Substitutions in a nanobody designed against a DUF488 family protein

The target is a DUF488 family protein from Phycisphaerae, possibly a single domain of it.

Target sequence: MIKVKHLMDALEPDDGQRLWVEAVGLARDLREWCKVDHVLSHLGPSANLTDWFEKHPDGYDYFRTRYHEALAKSPYKVALQHLAKAAIDENFTLLHTGDDPSQNAASALHEFLSELRAWSPKQEG

Starting nanobody, numbered sequentially along the chain: QVQLVESGGGLVQPGGSLRLSCVASGFTISDYNMNWFRQAPGKEREFVAGVRSRDGATYYADSVKGRFTVSRDDAKNTVYLQMNSLKPEDTGVYYCKRMSSSSGPPLWGQGTQVTVSS

All structures and binding effects described here are computed, and none is measured.

The first variant combines T58N and Y59W in CDR2 with S101T and S102K in CDR3, and predicted affinity decreases relative to the starting design, which serves as the reference. In the reference, binder Y59 rests against target D29, L30 and W33, and S102 hydrogen-bonds to target E12 through both backbone and side chain. T58 and S101 make only marginal contact. The variant has no reliable placement on the target, so its contacts cannot be read and the loss cannot be assigned to one substitution.

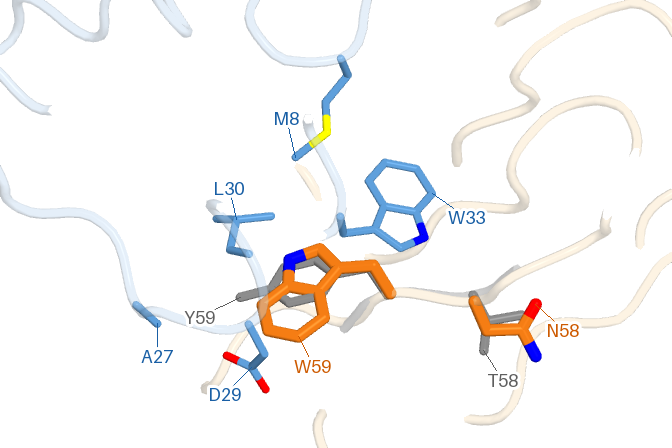
Y59W and T58N near target D29, L30 and W33, with old side chains in gray, new ones in orange and target residues in blue. Dashes in these pictures mark polar contacts in a single prediction; the text follows the consensus of the predictions, so the two can differ.

Pairing R52Y in CDR2 with S100N in CDR3 is computed to be unfavorable. Binder R52 lies against target W33 and hydrogen-bonds to its backbone. S100 contacts target D9, bonds to it through the binder backbone, and forms a main-chain hydrogen bond with target A10. Both substitutions thus alter residues that hold the interface together, and the resulting binding mode is uncertain.

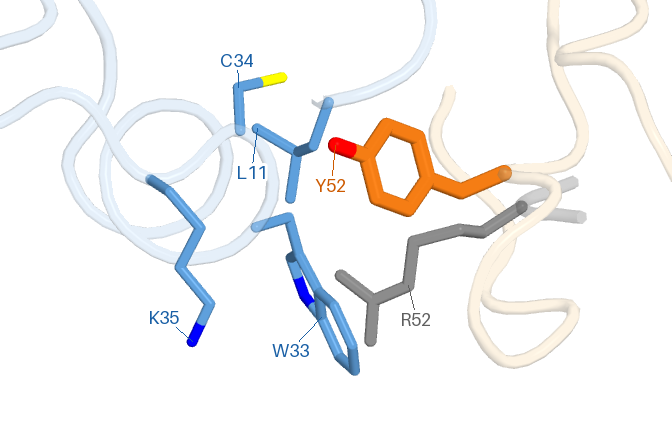
R52Y beside target L11, W33, C34 and K35.

With N35K in CDR1, A57N in CDR2, and S101I and S102G in CDR3, predicted affinity decreases. In the reference, binder N35 only grazes target M8, while the backbone of A57 hydrogen-bonds to target W33. Glycine at 102 removes the hydroxyl that bonds to target E12, and the other substitutions add bulk. Either effect could contribute, but no dependable complex emerges to distinguish them.

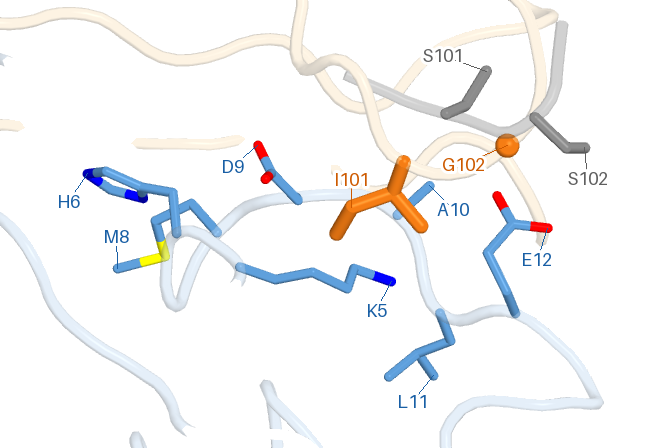
S101I and S102G overlaid on the reference pose, near target D9, A10, L11 and E12.

The combination of N35S and Y59F is also computed to be unfavorable. These are modest changes: serine shortens a binder side chain at the edge of target M8, and phenylalanine keeps the ring that lies against target D29, L30 and W33 while dropping its hydroxyl. The variant nevertheless lacks a well-defined pose, and the reference contacts do not explain why.

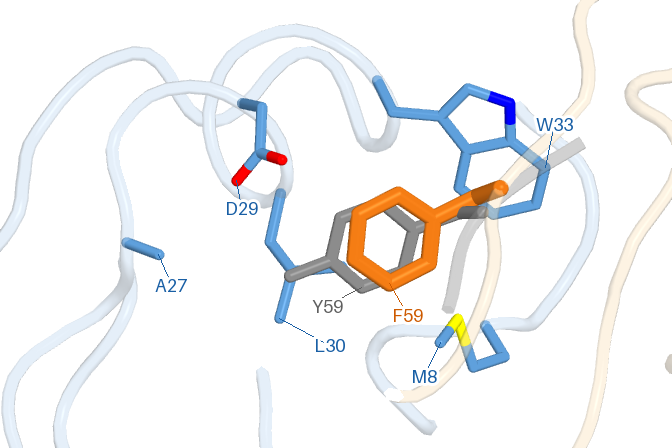
Y59F among target D29, L30 and W33.

For M99L together with S101N, both in CDR3, predicted affinity decreases. Binder M99 fits against target H6 and M8, and S101 skims target A10 and E12. Leucine is hydrophobic like methionine but branched and less adaptable, so it may fit this surface poorly. With a second substitution present and the complex unresolved, that remains conjecture.

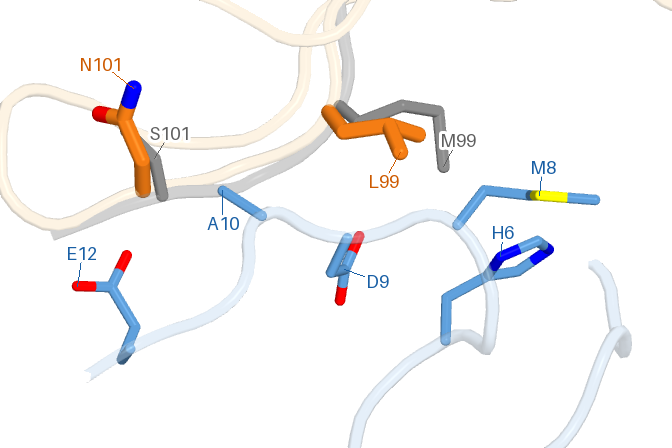
M99L and S101N overlaid on the reference pose, near target H6, M8, A10 and E12.

R52Y on its own is computed to be unfavorable. The contacts of binder R52 with the side chain and backbone of target W33 give way to an uncertain pose. A rigid ring probably cannot both lie along the tryptophan and reach its backbone as a flexible polar chain can. This substitution could by itself account for the earlier result with S100N.

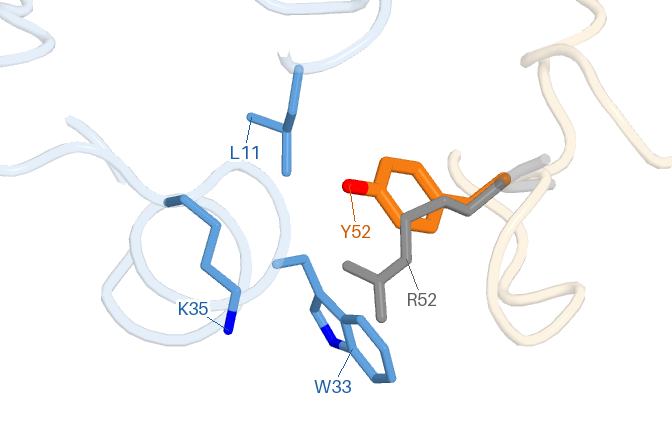
R52Y near target L11, W33 and K35.

With A57S alone, in CDR2, predicted affinity increases greatly. Binder A57 bonds to target W33 through its backbone, whereas S57 can use its side chain for a hydrogen bond to that residue. Nearby, binder Y59 gains a hydrogen bond to target D29. The added hydroxyl takes little room, and it plausibly helps seat CDR2 against the target helix bearing D29 and W33. This variant becomes the reference.

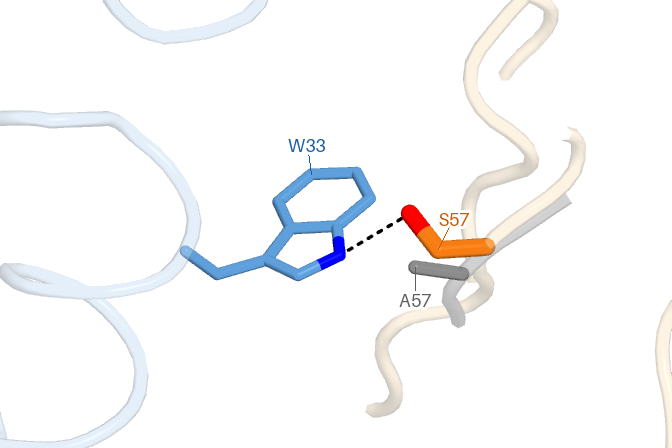
A57S next to target W33.

Introducing N33Y in CDR1 along with R52V, S57F and Y59N in CDR2 is computed to be strongly unfavorable. Each replaced binder residue forms a hydrogen bond in the reference: N33 to the backbone of target M8, R52 and S57 to target W33, and Y59 to target D29. Valine and phenylalanine have no polar side-chain groups, and asparagine offers much less surface than tyrosine. No credible pose remains, although the share of each substitution is unknown.

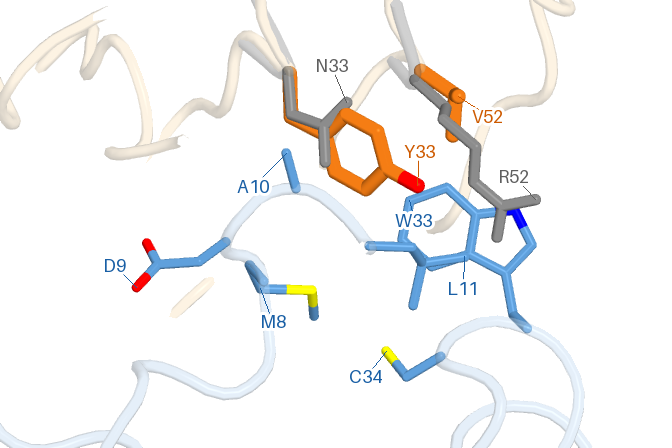
N33Y and R52V overlaid on the reference pose, near target M8, L11 and W33.

When G50L in CDR2 accompanies S101V in CDR3, predicted affinity decreases sharply. Binder G50 is in slight contact with target W33, and S101 with target A10 and E12. Light contact need not mean spare room, and a leucine in place of glycine could crowd the tryptophan. The variant is not placed reliably enough to confirm this or to clear S101V.

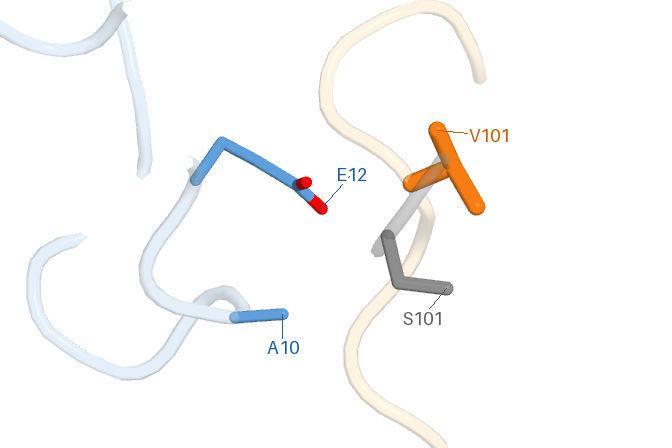
S101V overlaid on the reference pose, beside target A10 and E12.

T58E with S102H is computed to be highly unfavorable. Binder T58 lies at the fringe of target W33, and the backbone of S102 hydrogen-bonds to target E12. The variant adds a negative charge to CDR2 and a ring to CDR3, and its position on the target becomes uncertain. Histidine retains the backbone group used for that bond, so the contacts offer no simple explanation.

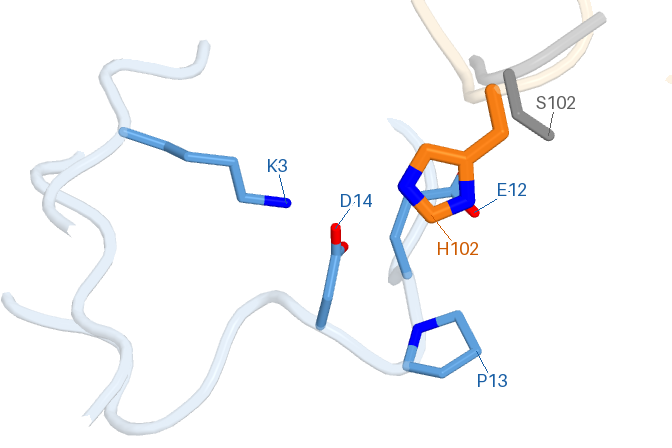
S102H overlaid on the reference pose, near target K3, E12, P13 and D14.

A variant carrying S57K in CDR2 and S100E, S103R and P106D in CDR3 shows a large decrease in predicted affinity. Binder S103 and P106 have no persistent target contact, while S100 lies along target D9 and A10. Lysine at 57 replaces the small hydroxyl-bearing side chain that bonds to target W33, making it a plausible cause. However, four charges arrive together, and no trustworthy pose separates their effects.

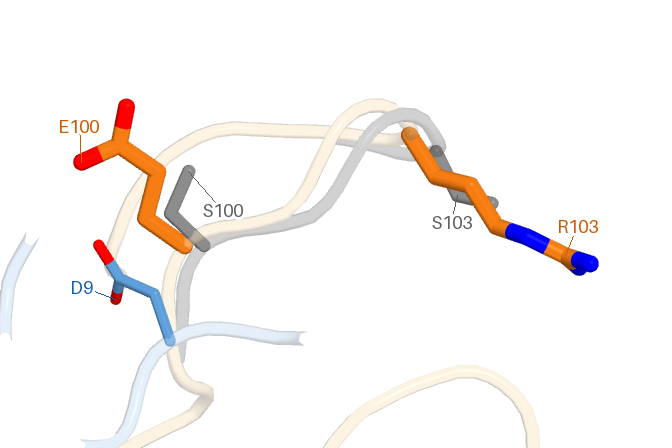
S100E and S103R overlaid on the reference pose, with target D9.

Y59L combined with S102L is computed to be markedly unfavorable. The pose shifts, and binder L59 reaches only target W33, losing the tyrosine's contacts with target D29 and L30 and its hydrogen bond to D29. L102 keeps the backbone bond to target E12 and adds side-chain contact there, while binder E44 moves off target E54. Reduced coverage of the target helix is a likely contributor, though Y59L is not tested alone.

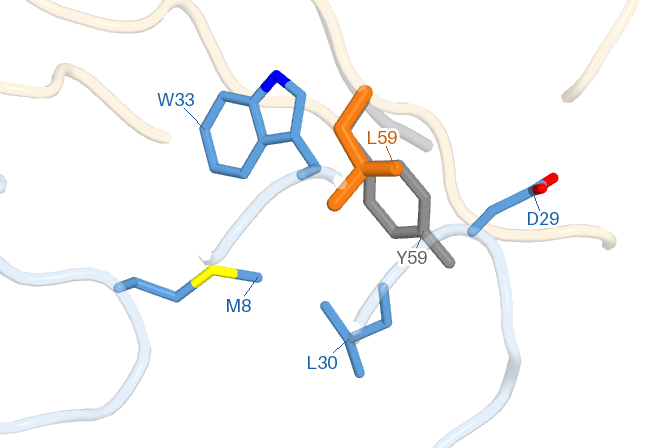
Y59L near target D29, L30 and W33.

With R52Q and S100E together, predicted affinity increases. Binder Q52 preserves the arginine's contact with target W33 and the hydrogen bond to its backbone, suggesting that a flexible polar side chain suffices without a positive charge. E100 keeps the serine's interactions with target D9 and A10, but brings a like charge close to D9. The contacts therefore do not explain the gain, and neither substitution can be credited alone. Both are carried into the new reference.

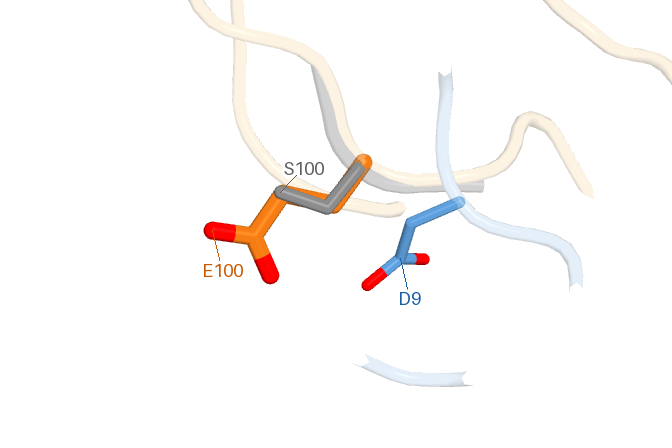
S100E beside target D9.

D31T in CDR1 leaves predicted affinity essentially unchanged. Neither aspartate nor threonine at this binder position touches the target consistently, which fits the neutral result. The reference keeps D31.

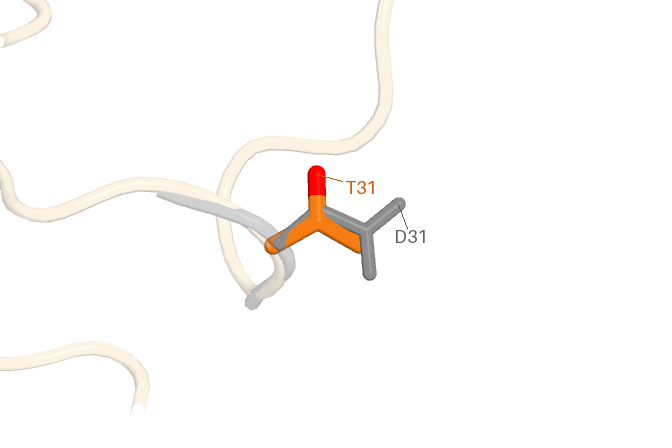
D31T, with no target residue close enough to be drawn.

N33L, also in CDR1, is computed to be unfavorable as a single substitution. Binder N33 hydrogen-bonds to the backbone of target M8, and leucine exchanges this for nonpolar contact with target M8 and W33. The pose shifts, bringing binder Q52 against target L11 and easing like-charge approaches of binder E44 to target E54 and binder R54 to target K35. However, binder S57 loses its hydrogen bond to target W33. In this background, the lost bonds appear to outweigh the gains.

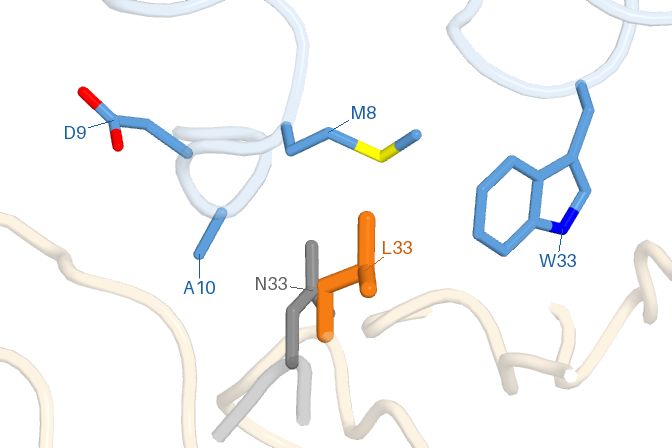
N33L among target M8, D9, A10 and W33.

When N33L is combined with T58W, Y59M and E100G, predicted affinity increases. Binder L33 again contacts target M8 and W33 in a shifted pose. M59 gives up the hydrogen bond to target D29 but, unlike the earlier leucine, still spans target D29, L30 and W33. W58 remains as peripheral as the threonine. G100 loses the interactions with target D9, including the charge repulsion, and keeps the main-chain bond to target A10.

Elsewhere, binder D55 gains a salt bridge with target K35, Q52 meets target L11, and S57 bonds to target W33 through its backbone. The like-charge approaches of binder E44 and R54 disappear, as does the contact of framework F47 with target M8. The accompanying substitutions appear to compensate for the cost of N33L, but their separate roles are unresolved. All four enter the reference.

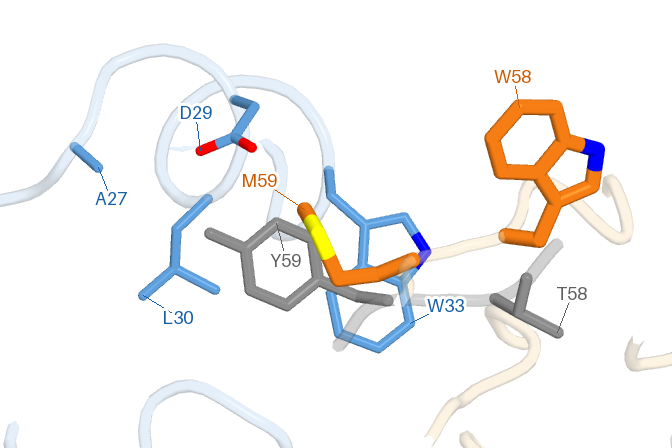
Y59M and T58W near target A27, D29, L30 and W33.

S101Y alone causes a large decrease in predicted affinity. Binder S101 only brushes target D9 and A10, yet tyrosine leaves the complex without a convincing pose. Because this position lies between binder residues that bond to target A10 and E12, a bulky ring may disturb the fit of CDR3. The earlier variants with larger side chains here are consistent with this, although each carries other changes.

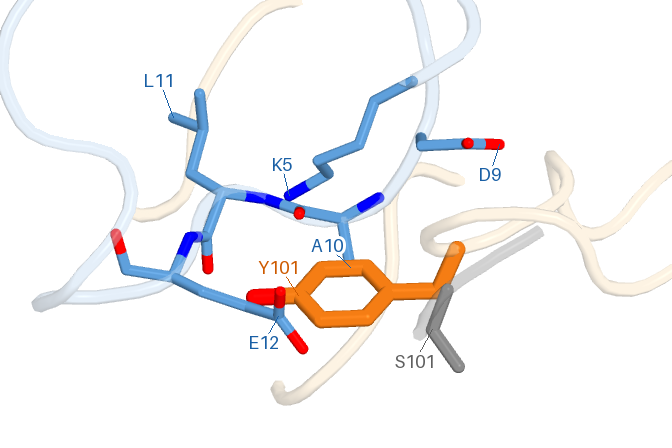
S101Y overlaid on the reference pose, near target D9, A10, L11 and E12.

The best design overall differs from the start by N33L, R52Q, A57S, T58W, Y59M and S100G. Its predicted affinity is far higher, and its interface is modelled with confidence.

Final sequence: QVQLVESGGGLVQPGGSLRLSCVASGFTISDYLMNWFRQAPGKEREFVAGVQSRDGSWMYADSVKGRFTVSRDDAKNTVYLQMNSLKPEDTGVYYCKRMGSSSGPPLWGQGTQVTVSS

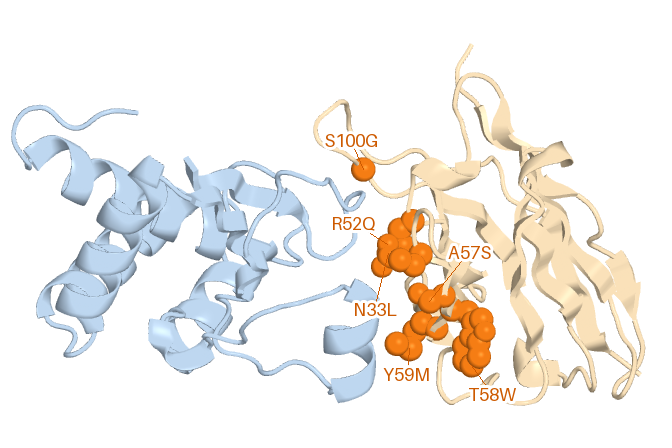
The final complex, with the target in pale blue, the binder in pale orange and side chains that differ from the start as orange spheres.

The predictions favor a binder that surrounds target W33 and follows the target loop from M8 to E12. Binder L33, F47, Q52 and M59 enclose the tryptophan, and L33 and M99 cover target M8. Position 57 favors a small polar residue, with serine giving the only gain traced to a single substitution. Position 52 suits a flexible side chain able to hydrogen-bond to the target backbone, and position 59 one that spans target D29, L30 and W33. Leucine at 33 is supported only alongside its companion substitutions. At the edges, binder D55 pairs with target K35, G100 bonds to the main chain of target A10, and S102 bonds to target E12.

The predictions disfavor tyrosine at binder positions 52 and 101. On the weaker evidence of combined substitutions, they also argue against enlarging G50 or S57, reducing the reach of position 59, and replacing N35, M99 or S102.